The surface this antibody covered was made of two helices, a nearby strand and a few loops of phosphinothricin N-acetyltransferase from Enterobacteriaceae, represented here by what may be a single domain.

Target sequence: MGKALLRYVIAWAETHGYRQLIAIVGDSNNEGSLKVHQQVGFTEIGALKDIGFKHGRWLDTVLLQRNLGEGNSTIPSDSGLVL

Starting antibody Fv: VH: QVQLPESGPRLVKPSETLSLTCSVSGESISGSVSLSTWIRQHPGKGLEWIGNILNDGQTYYSPSLKTRLTISIDTSKNQFYLRLNSATAADTAVYYCARVSFQLEGNFLMLTDHGVWGQGTTVTVSS VL: DIVMTQSPLSLPVTPGEPASISCRSSQSFEDDDGVSDVDWYLQKPGQSPQLLIYLTSTRASGVPDRFSGSGSGTYFTLKISRVEAEDVGVYYCMQLWDFAITFGQGTKVEIK

Every structure and outcome below was computed rather than measured, with each effect reflecting how a structure prediction model scored the interface. Antibody residues carry H: for the heavy chain or L: for the light chain, and target residues have no prefix. Numbering runs sequentially along each chain.

The first mutant carried L:L96M in CDR-L3, where the leucine had no steady contact with the target. It ranked better than the starting design and became the current lead. The methionine only grazed A4, too little to explain the gain.

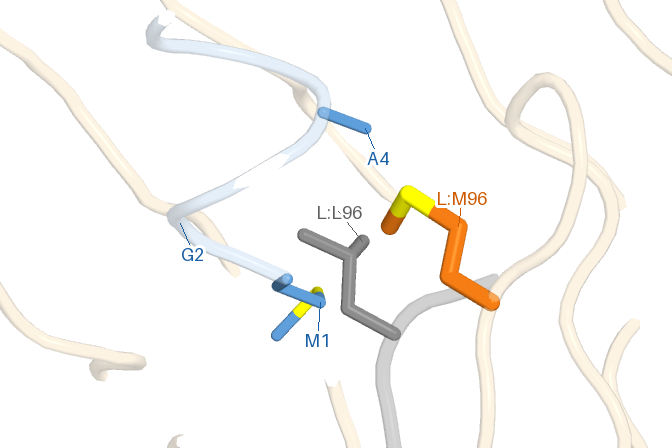
L:L96M near M1, G2 and A4, with the old side chain in gray, the new one in orange and target residues in blue. In every panel, a dashed line is a polar contact in that particular model; the discussion ignores those that don't recur across predictions.

Next, H:L111E replaced a CDR-H3 leucine that brushed I24, while L:G34D replaced a CDR-L1 glycine with no lasting contact. This mutant was far superior by the score, and both changes were kept. H:E111 lay against M1 and hydrogen-bonded to S33, and L:D34 formed a salt bridge with K35, although L:G62 lost its backbone bond to H55. Placing acids beside polar partners may have helped, but neither change could be credited alone.

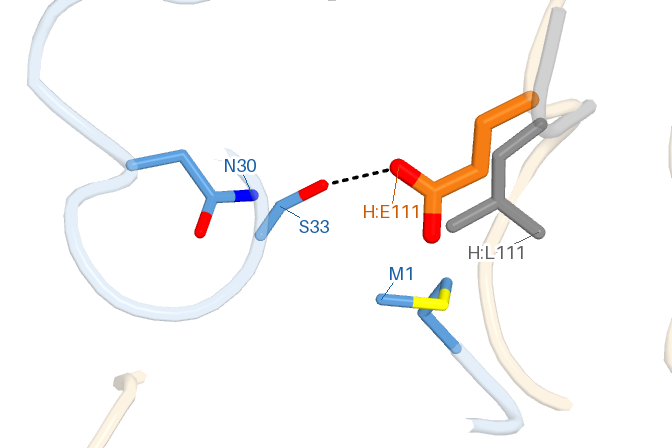
H:L111E with M1, N30 and S33.

H:G106H altered a CDR-H3 glycine lightly touching Y18. It came with L:Y54W, at a framework tyrosine that rested on M1 and hydrogen-bonded to N30. The ranking hardly moved, so the current lead stayed. The histidine made a backbone hydrogen bond to Y18, while the tryptophan, lacking the hydroxyl, merely skimmed N30 and S33. Gains and losses may have cancelled.

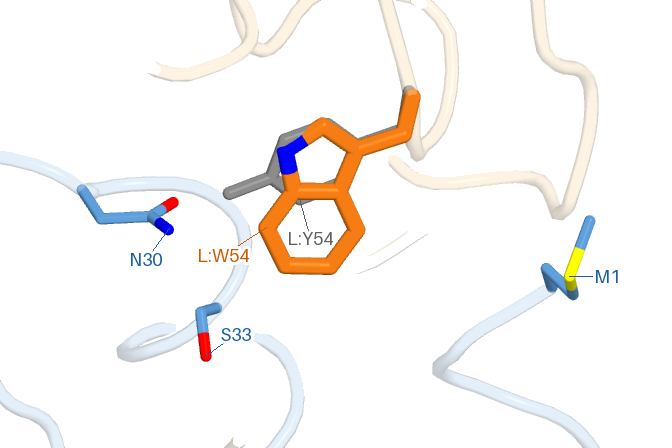
L:Y54W with M1, N30 and S33.

H:G106D revisited that glycine beside Y18, together with H:L109S. This CDR-H3 leucine leaned on V9 and formed backbone-to-backbone hydrogen bonds with I22 and I24 of the strand. The mutant ranked far worse and was dropped. The aspartate found no steady partner, the serine kept only the I22 bond, and H:N107 lost its bond to the Q20 backbone. Removing a hydrophobic anchor plausibly loosened the loop's pairing with the strand, though the aspartate may have contributed.

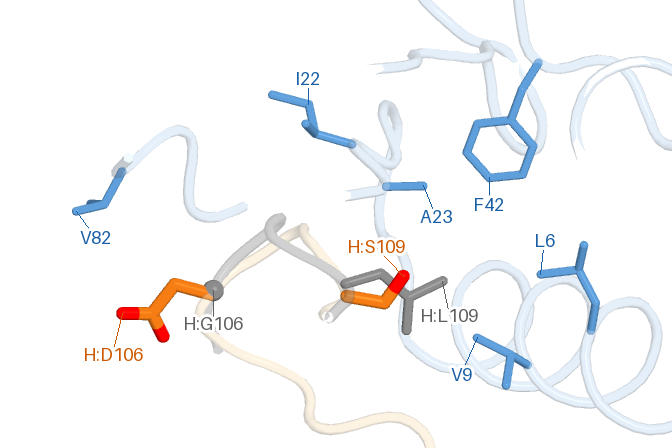
H:L109S and H:G106D with L6, V9, I22, A23, F42 and V82.

H:L54D changed a CDR-H2 leucine lying against Y8, and H:D113E lengthened a CDR-H3 aspartate at the fringe of K54. The score was essentially level, and neither was adopted. H:D54 still met Y8, while H:E113 had no steady contact. H:D56 gained a hydrogen bond to W12, and L:D31 lost its salt bridge with K3. Contact with Y8 apparently did not require a hydrophobic residue here.

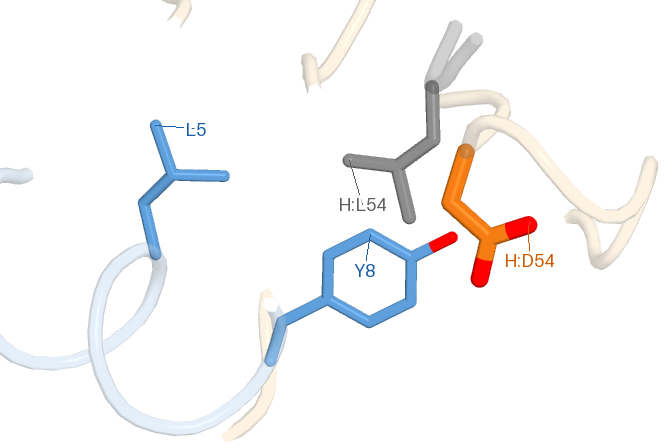
H:L54D with L5 and Y8.

The same Y8-facing leucine was shortened by H:L54V, alongside L:F99L at a CDR-L3 phenylalanine nestled against A4, L5 and Y8. This pair performed on a par with the current lead, which remained in place. Both smaller side chains kept their partners, suggesting that this helix face did not need an aromatic ring at L:99.

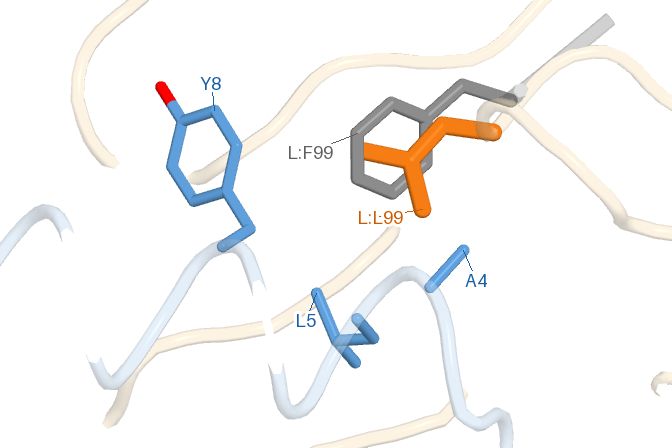
L:F99L with A4, L5 and Y8.

H:L54F and L:F99W enlarged those two residues, the leucine on Y8 and the phenylalanine on A4, L5 and Y8. There was no clear difference in silico, and the changes were set aside. Both rings reached the same residues as before. Nearby, L:E30 gained a salt bridge with K3, L:D31 lost its bridges to K3 and R7, and H:D56 lost its bond to Y8. Both positions seemed tolerant of size.

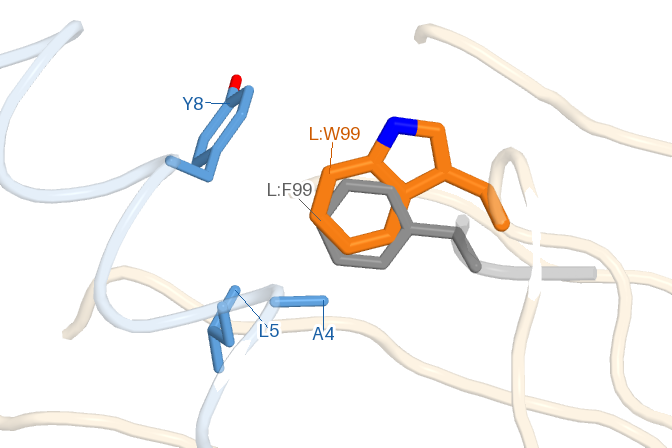
L:F99W with A4, L5 and Y8.

L:D34Y replaced the aspartate paired with K35, and L:L55I reshaped a CDR-L2 leucine sitting on G32 and V36. The combination underperformed in silico and was discarded. The tyrosine made only glancing contact with Q39, whereas the isoleucine kept both partners and added S33. L:D31 also lost its bridge to R7. Weaker charge pairing might account for the drop, but so might the tyrosine's bulk or the isoleucine's branching.

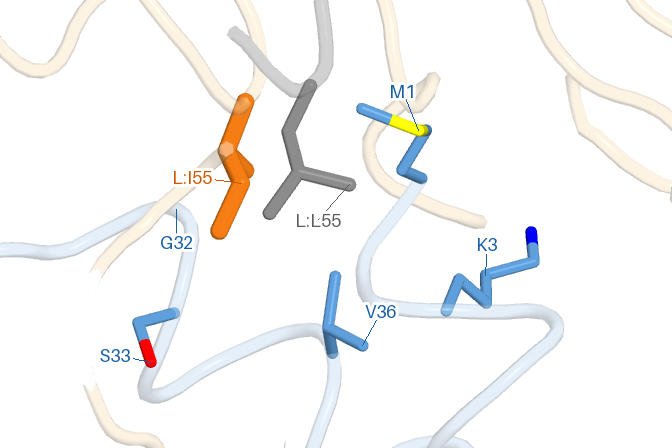
L:L55I with M1, K3, G32, S33 and V36.

Two valines were changed next: H:V33I in CDR-H1, where the old residue touched Y8 and V9, and H:V100A in CDR-H3, where it touched M1 and L5. The mutant outperformed the current lead in silico and took its place. The isoleucine extended its reach to W12, while the alanine retained only M1, and H:E111 lost its bond to S33. Fuller coverage of the hydrophobic helix face was a plausible reason, as was extra room around M1.

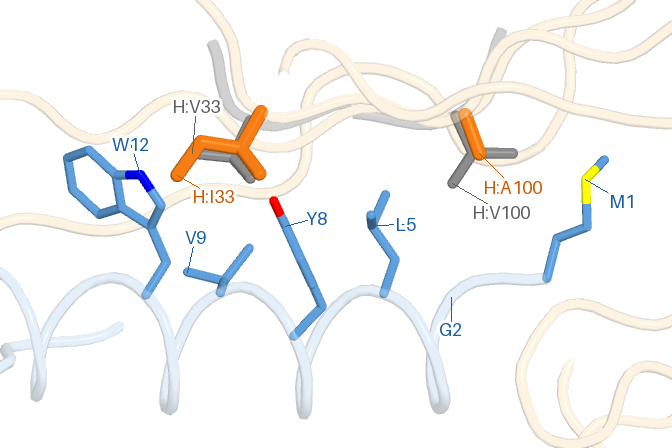
H:V33I and H:V100A with M1, G2, L5, Y8, V9 and W12.

H:L104F enlarged a CDR-H3 leucine resting on W12 and Y18, while L:S61L replaced a CDR-L2 serine hydrogen-bonded to H55. Together they were expected to hurt, and neither was kept. The phenylalanine added V9 and L21 to its contacts, but the new leucine only brushed K54 and H55. Losing the serine's bond may have outweighed the added packing, or the ring may have crowded its site.

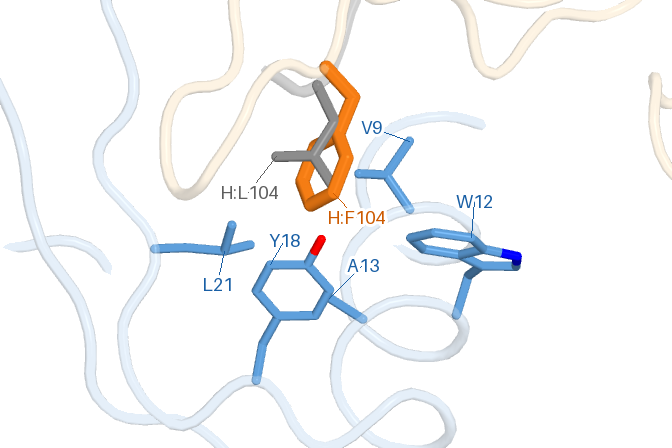
H:L104F with V9, W12, A13, Y18 and L21.

L:D37T was tested alone. This CDR-L1 aspartate hydrogen-bonded to the backbone of M1, G2 and K3 and lay against M1 and K3. The mutant was inferior by the score and was rejected. The threonine lost all those bonds, keeping faint contact with K3 and V36, and L:R59 came close to the similarly charged R57. Backbone NH groups at the start of a helix lack partners within it, so the carboxylate probably served as a cap that threonine could not reproduce.

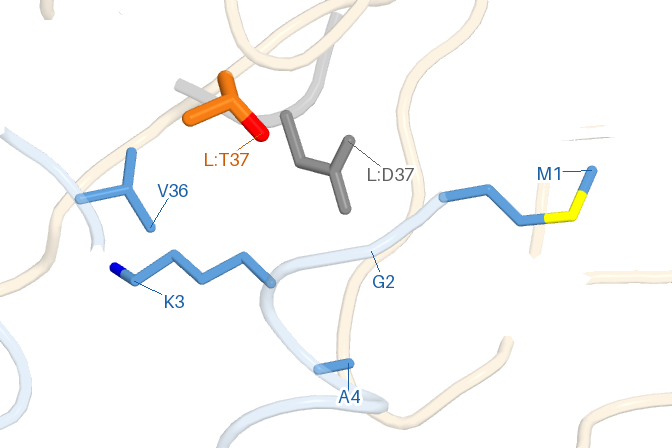
L:D37T with M1, G2, K3, A4 and V36.

Another single change, L:D34T, concerned an aspartate that in the current lead no longer paired with K35 and just grazed Q39. It ranked about the same and was not carried forward. The threonine settled against Q39, suggesting that a charge was dispensable here in this design.

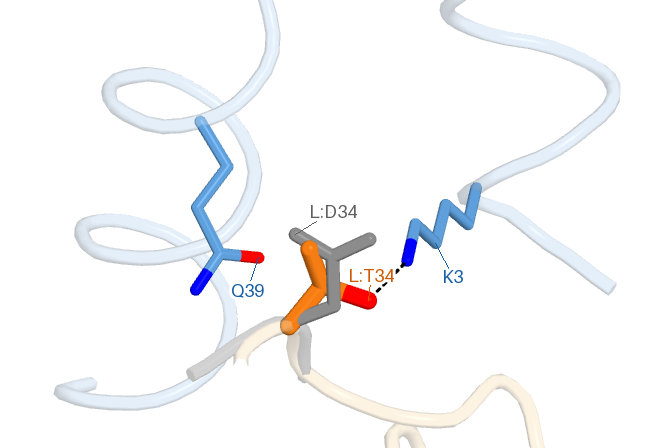
L:D34T with K3 and Q39.

H:A100S added a hydroxyl to the alanine touching M1. Its predicted effect was neutral, so alanine stayed. The serine kept the same contact, which suggested that either small side chain could fit.

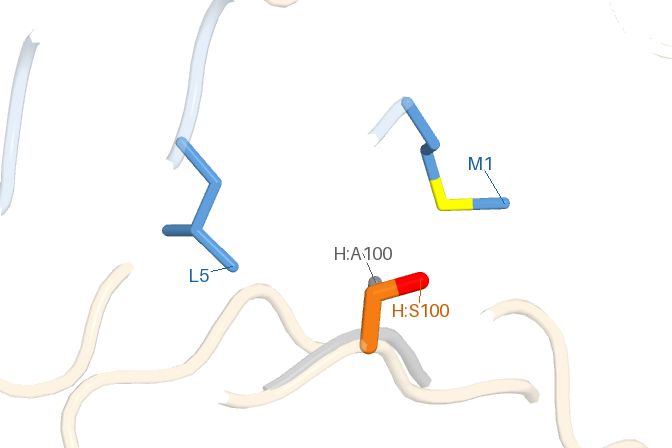
H:A100S with M1 and L5.

H:Q58K changed a CDR-H2 glutamine at the edge of Y8, and L:Y54V removed the tyrosine bonded to N30. The mutant scored much like the current lead and did not replace it. Neither new residue held a steady contact, though L:T58 gained a hydrogen bond to the G32 backbone. As with tryptophan at L:54, the N30 bond appeared expendable.

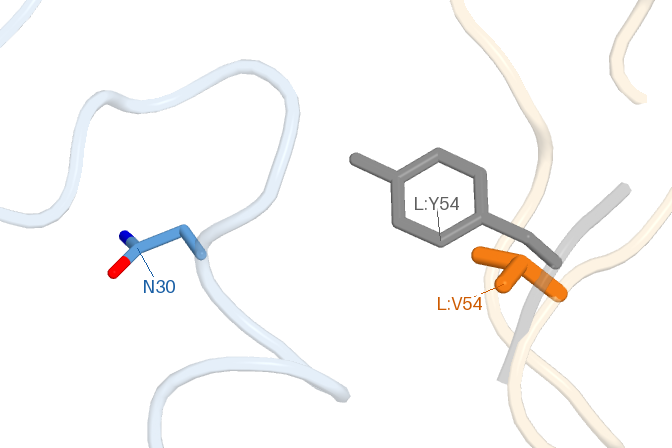
L:Y54V with N30.

H:G106W put a large ring on the glycine near Y18, and L:D37F replaced the aspartate holding the backbone of M1, G2 and K3. This mutant ranked worse and was left behind. The tryptophan made a backbone hydrogen bond to Y18 and touched L83, while the phenylalanine contacted only V36. Given the threonine result, loss of the cap was the likelier cause.

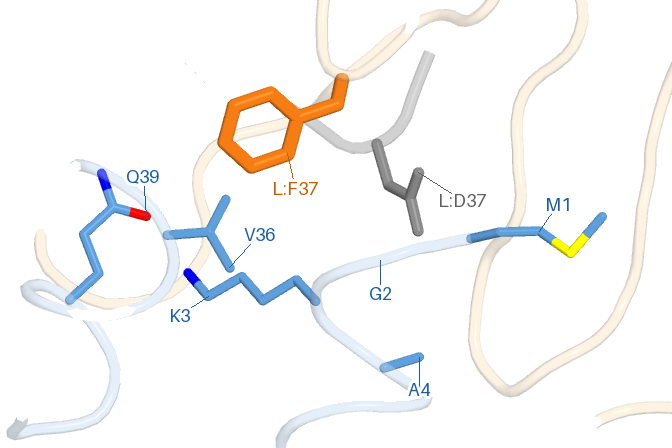
L:D37F with M1, G2, K3, A4, V36 and Q39.

The best design overall carried L:L96M, H:L111E, L:G34D, H:V33I and H:V100A. It ranked far better than the start, with a moderately confident predicted interface.

Final design: VH: QVQLPESGPRLVKPSETLSLTCSVSGESISGSISLSTWIRQHPGKGLEWIGNILNDGQTYYSPSLKTRLTISIDTSKNQFYLRLNSATAADTAVYYCARASFQLEGNFLMETDHGVWGQGTTVTVSS VL: DIVMTQSPLSLPVTPGEPASISCRSSQSFEDDDDVSDVDWYLQKPGQSPQLLIYLTSTRASGVPDRFSGSGSGTYFTLKISRVEAEDVGVYYCMQMWDFAITFGQGTKVEIK

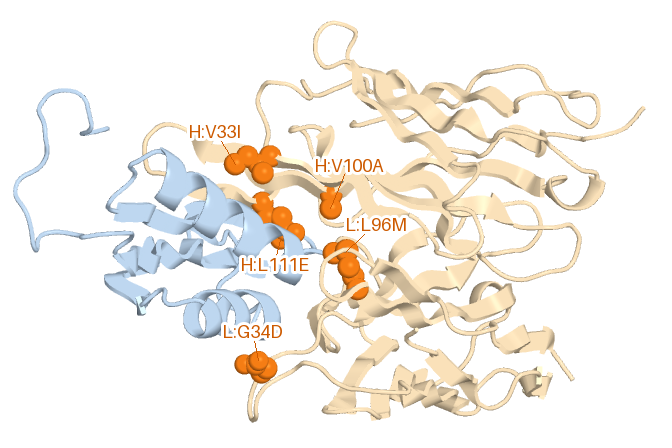
The final complex, with the target in pale blue, the antibody in pale orange and side chains that differ from the start as orange spheres.

For this target, the predictions favored an aspartate at L:37 to cap the backbone of M1, G2 and K3, with methionines at L:94 and L:96 and a small residue at H:100 around M1. They favored hydrophobic side chains at H:33, H:102, H:104 and L:99 covering the helix from A4 to W12. The modelled interface also relied on CDR-H3 pairing with the strand at Q20, I22 and I24, supported by hydrophobic H:F108 and H:L109. H:L111E and L:G34D brought the large gain as a pair, although their new polar contacts did not persist.

H:54, L:54 and L:99 tolerated several side chains. The clearest thing to avoid was replacing L:D37. Paired changes also argued for caution about making H:109 small and polar, removing the serine at L:61 or putting a bulky ring at L:34. Extra contacts alone did not reliably improve predicted binding.